# Side-chain choices for a minibinder against a Eubacteriales phosphoesterase

This site on a Eubacteriales phosphoesterase mixes aliphatic and aromatic side chains with carboxylates, amides and accessible backbone. A binder has to cover the oily surface without leaving polar groups cut off from both water and hydrogen-bond partners.

The target sequence, possibly one domain of the protein: MKIAVLSDIHGNGIALSYAIKDFKNLGINKIIILGDVVMKGPMPSQVMELLNDKSLEILAWIKGNTDMWFEEISETWMNSSVKERQLYLYYKYAEDNLKKEQILFIKNLPLEYSLLLNEFKILCVHGTPKSIVEAIDDSVSEDEIRKAINGVSEQVILCGHSHTCFIGEVNNKKIFNVGSIGNSLDGDNRISYGILDISKKEIKCTNRRIEYPINEIIDISIKNKFPLLDEYKSVILTACMNLKQ

The starting minibinder, 71 residues long: DEEAEFSLPYARRFYQFAKQDVRQEFAEQGREGDPITRADLVEALRARQRRNGLDEELVEFVIERLDEFMR

All structures and outcomes here are computed rather than measured, and real binding may differ. Each design modifies the incumbent, the best design so far, and is compared with it.

## 1. Y10F and F17L

On the binder's first helix, Tyr10 hydrogen-bonds to target Glu49 and Gln102, while Phe17 lies against target Ile58, Trp61, Phe105 and Leu109. The design is predicted to bind far more weakly and is dropped. No reliable pose emerges, so the effects of losing the hydroxyl at one position and the ring at the other cannot be traced.

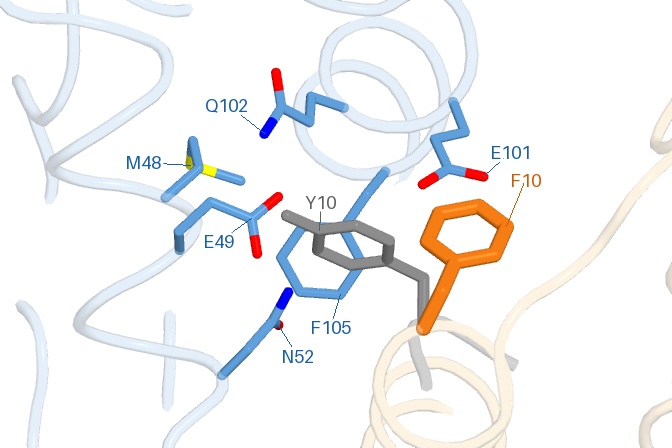
Y10F, with the old side chain gray, the new one orange and target residues including Glu49, Gln102 and Phe105 blue. The close-ups each come from a single predicted structure, whose polar contacts are dashed; a bond that most other predictions lack is treated as absent in the text.

## 2. Q20V

Binder Gln20, farther along that helix, rests against target Leu59 and Tyr113. With valine, predicted binding is tighter, and this becomes the incumbent. Valine keeps both partners, though binder Ser7 loses its backbone hydrogen bond to target Glu101. A compact hydrocarbon probably suits these largely nonpolar neighbours better than a flexible amide.

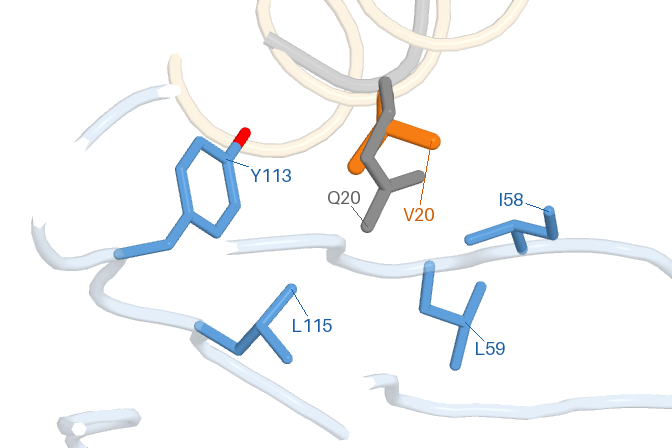
Q20V beside target Leu59 and Tyr113.

## 3. D21F

Asp21, next on the binder helix, touches target Tyr113 and hydrogen-bonds to it. Predicted binding becomes far weaker, so aspartate stays. Phenylalanine only grazes the tyrosine, binder Val20 loses that same partner, and binder Phe17 parts from target Leu109. The ring cannot replace the hydrogen bond, and its bulk may disturb nearby packing.

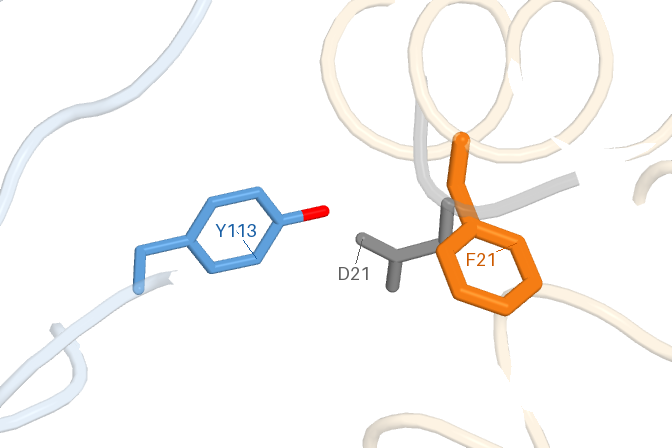
D21F beside target Tyr113.

## 4. E3I

Glu3, in the binder's opening loop, only brushes target Lys100. Predicted binding is essentially unchanged, and the incumbent stands. Isoleucine finds no lasting partner, suggesting a peripheral position, although binder Ser7 regains its backbone bond to target Glu101.

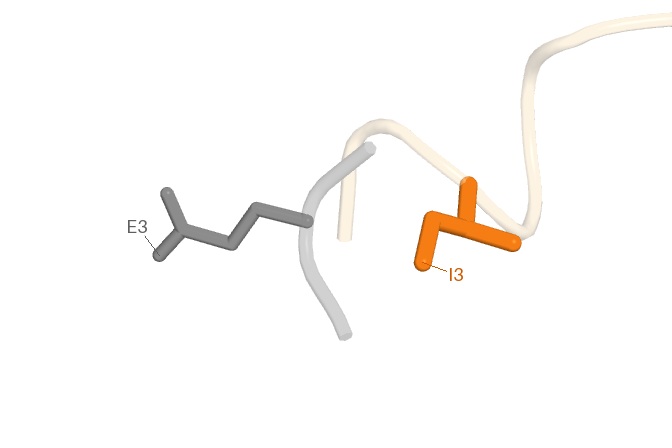
E3I, with the old binder laid onto the new pose and no target residue near enough to draw.

## 5. V20I

Binder Val20 contacts target Leu59 and Tyr113, and isoleucine adds a carbon. The design is predicted to bind about equally well, so valine remains. Isoleucine reaches the same partners, while binder Tyr10 loses its hydrogen bond to target Gln102 and binder Phe17 leaves target Leu109. The extra bulk apparently offers no net benefit.

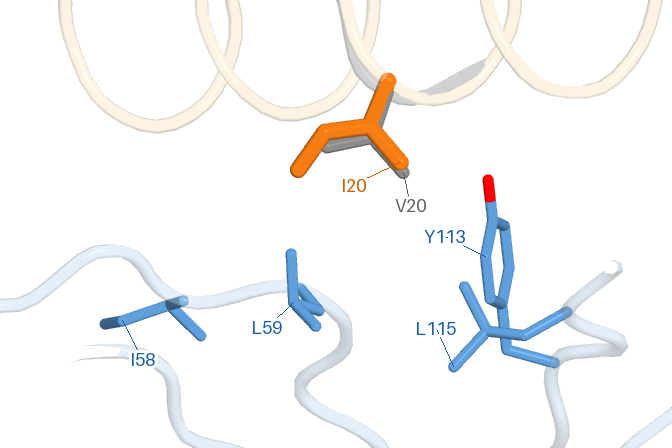
V20I near target Ile58, Leu59, Tyr113 and Leu115.

## 6. E5A and V20Q

Glu5 in the binder's opening loop skims target Glu101 and Leu104, and binder Val20 sits against target Leu59 and Tyr113. This pair is predicted to bind more weakly and is set aside. Ala5 only brushes target Glu101, and Gln20 meets its neighbours loosely, though binder Ser7 recovers its backbone bond. Given design 2, restoring glutamine is the likelier cause.

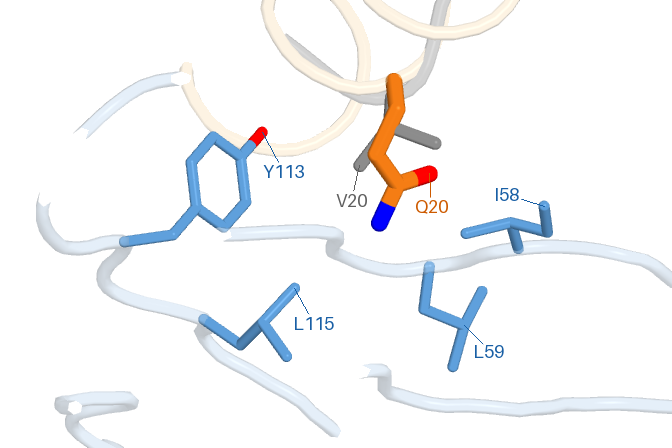
V20Q with target Leu59, Tyr113 and Leu115.

## 7. E28R

Glu28, late in the binder's first helix, makes glancing contact with target Leu116. The arginine design is predicted to bind more tightly and takes over as incumbent. Arg28 hydrogen-bonds to the backbone of target Ser114, in a strand. The likely advantage is that arginine can donate to a backbone carbonyl, which a carboxylate cannot.

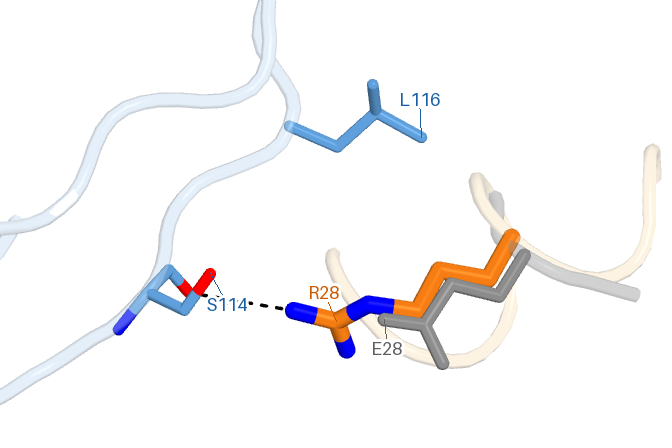
E28R beside target Ser114 and Leu116.

## 8. D1S

Asp1, at the binder's amino terminus, has no persistent target contact. Serine makes no appreciable difference to predicted binding and is not adopted. It too lacks a partner, which probably explains why removing the charge matters so little.

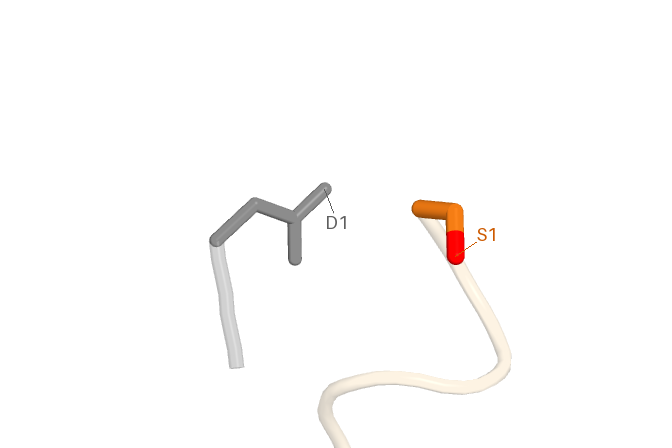
D1S, with the old binder overlaid on the new pose and no target residue within drawing range.

## 9. F17V

Binder Phe17 meets the hydrophobic cluster of target Ile58, Trp61, Phe105 and Leu109. With valine the design is expected to bind far more weakly, so phenylalanine is kept. Val17 has no stable contact, and binder Leu58 separates from target Asn108. Added hydrogen bonds from binder Ser7 and Tyr10 do not compensate. Valine seems too short to reach the cluster.

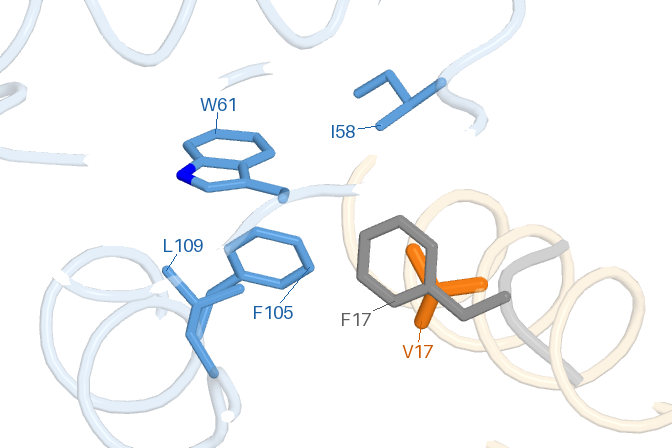
F17V with target Ile58, Trp61, Phe105 and Leu109.

## 10. S7M and Y10F

Ser7 in the binder's opening loop hydrogen-bonds to target Glu101. Binder Tyr10 bonds to target Gln102 and contacts Met48, Asn52, Glu101 and Phe105. Much weaker binding is predicted, and neither substitution is retained.

Met7 settles against target Leu104, which binder Phe6 loses. Phe10 leaves target Met48 and Asn52, and binder Arg13 loses its bonds to the backbone of target Asp53 and Leu56. This end of the interface appears to shift, but neither substitution can be blamed alone.

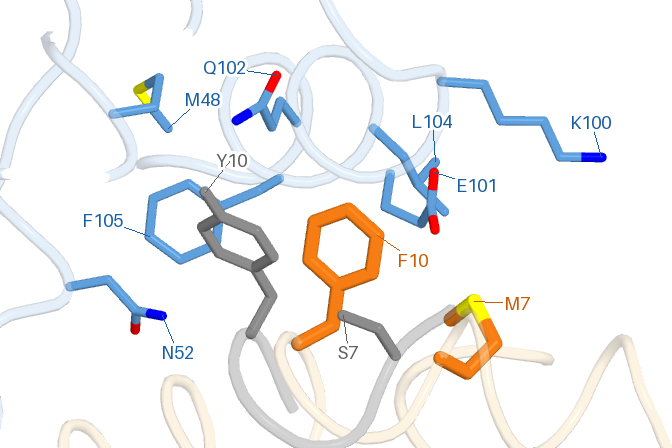
S7M and Y10F among target residues including Glu101, Gln102, Leu104 and Phe105.

## 11. Q24R

From the first helix, binder Gln24 lies against target Leu115 and Leu116 and hydrogen-bonds to the latter's backbone. Arginine weakens predicted binding, leaving the incumbent in place. Arg24 turns to target Tyr113 and the Ser114 backbone, while binder Arg28 loses its own Ser114 bond and binder Phe17 loses target Leu109. The arginines may be competing for one backbone site.

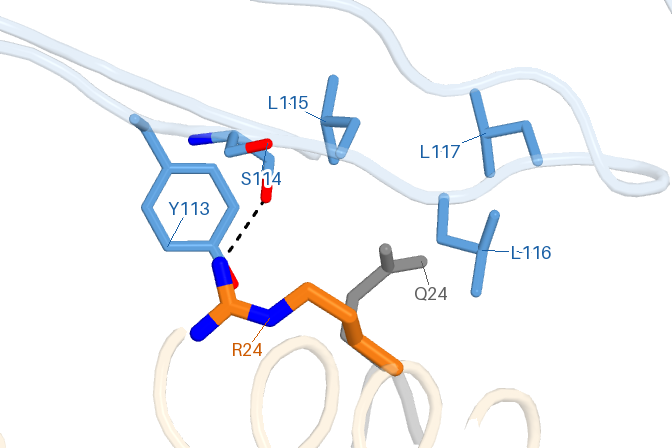
Q24R alongside target Tyr113 through Leu117.

## 12. F17V and D21L

Binder Phe17 covers the cluster around target Trp61, and binder Asp21 hydrogen-bonds to target Tyr113. The design is predicted to bind far more weakly and is discarded. Its pose is too uncertain to read. F17V alone was already very costly, so leucine's share is unknown.

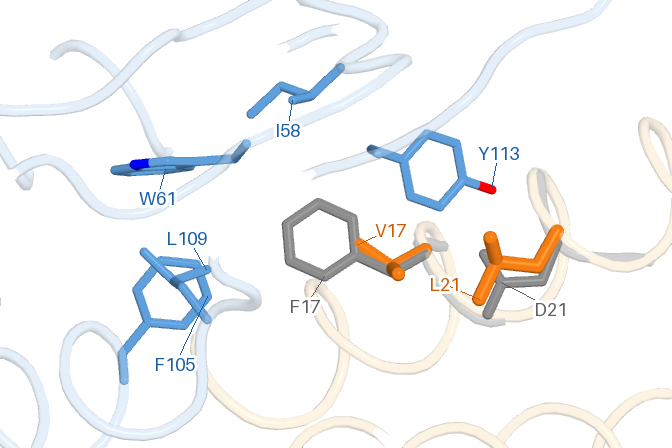
F17V and D21L laid onto the earlier design's pose, with target Ile58, Trp61, Phe105, Leu109 and Tyr113.

## 13. Y10W

Binder Tyr10 sits among target Met48, Asn52, Glu101 and Phe105, hydrogen-bonding to Gln102. Predicted binding holds about level with tryptophan, and tyrosine stays. Trp10 gives up the bond but keeps those neighbours and reaches target Trp61. Binder Arg13 trades a bond to the target's Leu51 backbone for one to its Asn52. Broader packing plausibly offsets the lost hydroxyl.

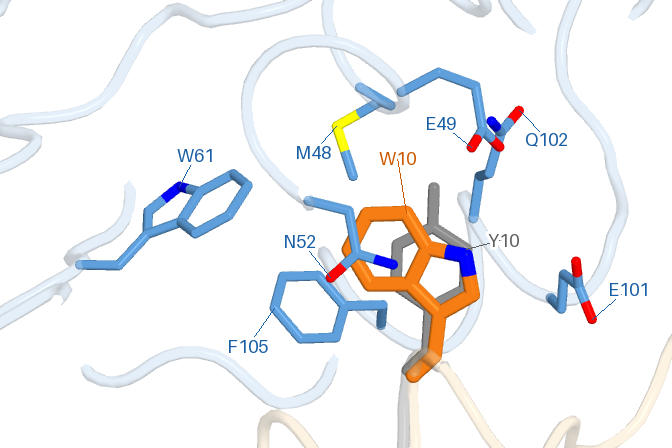
Y10W with target Met48, Asn52, Trp61, Gln102 and Phe105.

## 14. F6W and Q24H

Phe6 in the binder's opening loop leans on target Leu104. Binder Gln24 contacts target Leu115 and Leu116, bonding to the latter's backbone. The pair is predicted to bind more weakly and is not kept. Trp6 adds target Phe105. His24 keeps the packing without the hydrogen bond, and binder Arg28 loses its bond to target Ser114. Those losses along the strand may explain the result, though neither substitution is tested alone.

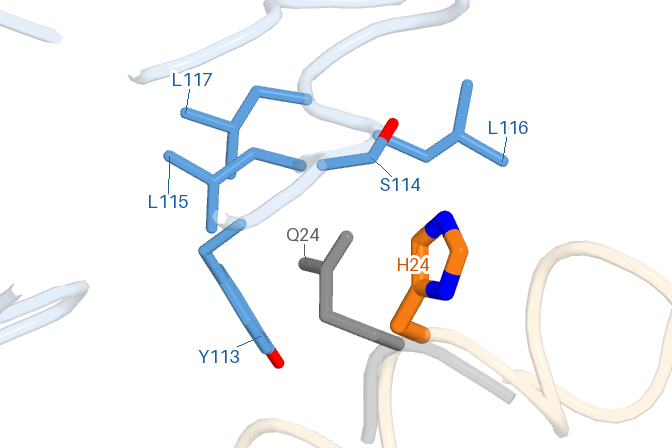
Q24H beside target Ser114, Leu115 and Leu116.

## 15. F6L and L54M

Binder Phe6 contacts target Leu104, and binder Leu54, in the loop after the second helix, contacts target Asn108. Tighter binding is predicted, and both substitutions enter the incumbent. Leu6 touches target Glu101 as well as Leu104, while Met54 stays on Asn108. Binder Ser7 regains its backbone bond to target Glu101, and binder Tyr10 its bond to target Glu49. The smaller leucine may let the opening loop seat better, but the credit belongs to the pair.

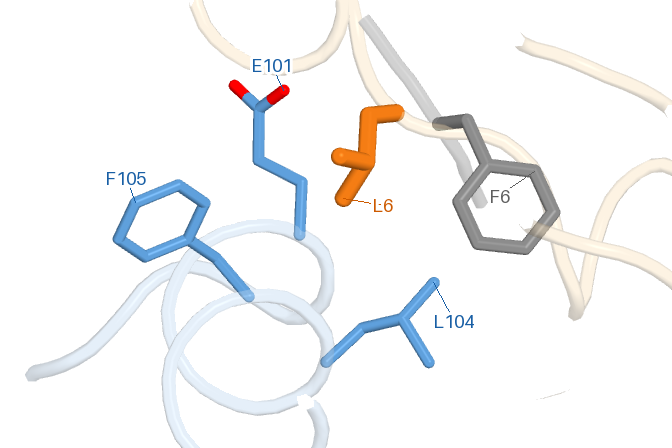
F6L near target Glu101, Leu104 and Phe105.

## 16. E5I and A27I

Binder Glu5 grazes target Glu101, and Ala27 on the binder's first helix just reaches target Leu116. Predicted binding is much the same, so the incumbent continues. Ile5 remains marginal. Ile27 makes fuller contact with target Leu116, but binder Val20 loses target Leu59, and the two changes may cancel.

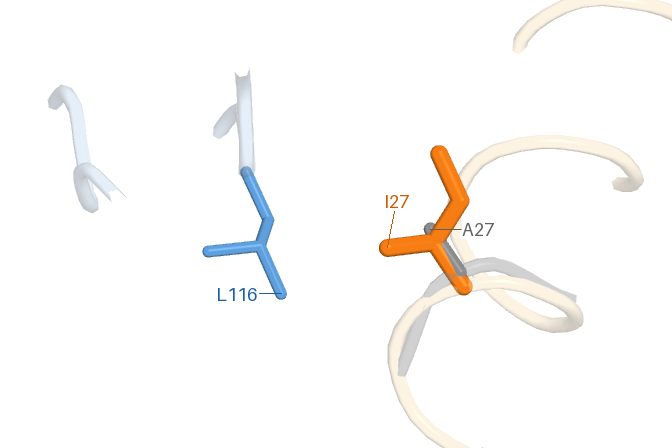
A27I beside target Leu116.

## 17. Y10W

In this incumbent, binder Tyr10 hydrogen-bonds to both target Glu49 and Gln102. Tryptophan again leaves predicted binding about where it was and is not carried forward. Trp10 forgoes those bonds and adds contact with target Met48 and Trp61, while binder Arg13 engages target Asn52. As before, packing seems able to stand in for the hydroxyl's bonds.

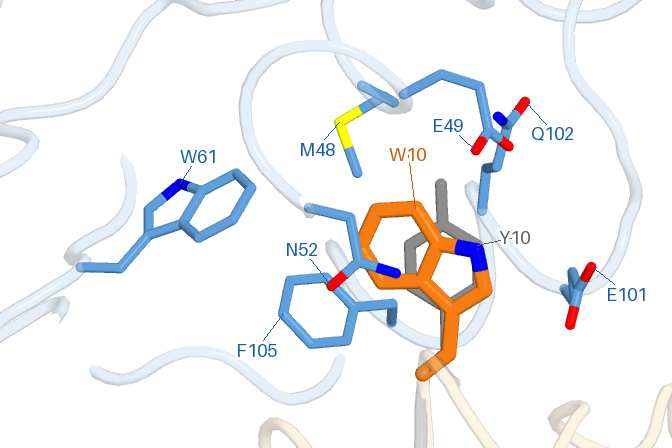
Y10W among target Met48, Glu49, Trp61 and Gln102.

## The resulting binder and what the target asks of it

The best overall is design 15: DEEAELSLPYARRFYQFAKVDVRQEFARQGREGDPITRADLVEALRARQRRNGMDEELVEFVIERLDEFMR

It carries F6L, Q20V, E28R and L54M, has a confidently modelled interface, and is predicted to bind far more tightly than the starting minibinder.

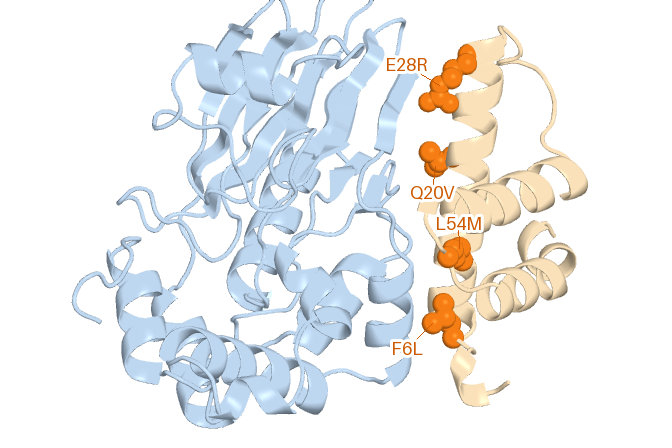
The final complex, with the target pale blue, the binder pale orange and side chains that differ from the start as orange spheres.

The predictions favor an interface carried by the binder's first helix, with a large hydrophobic ring, Phe17, against target Ile58, Trp61, Phe105 and Leu109. Binder position 10 accepts tyrosine or tryptophan, while phenylalanine appears only in pairs with much weaker predicted binding. Position 20 suits valine or isoleucine over glutamine.

Around that core, they favor well-matched polar groups: binder Asp21 for target Tyr113, and binder Gln24 and Arg28 for the backbone of target Leu116 and Ser114, respectively. In the binder's loops, Leu6 and Met54 are favored together, with Ser7 bonding to target Glu101. The final model also has binder Arg13 bonding to target backbone, binder Phe14 against target Phe105 and Asn108, and binder Arg23 in a salt bridge with target Glu57, though no substitution tests these.

The predictions argue against shrinking binder Phe17, making Asp21 bulky and nonpolar, or giving up Gln24's bond to the target strand. The substitutions tried at binder positions 1, 3 and 5, which scarcely meet the target, show no predicted gain.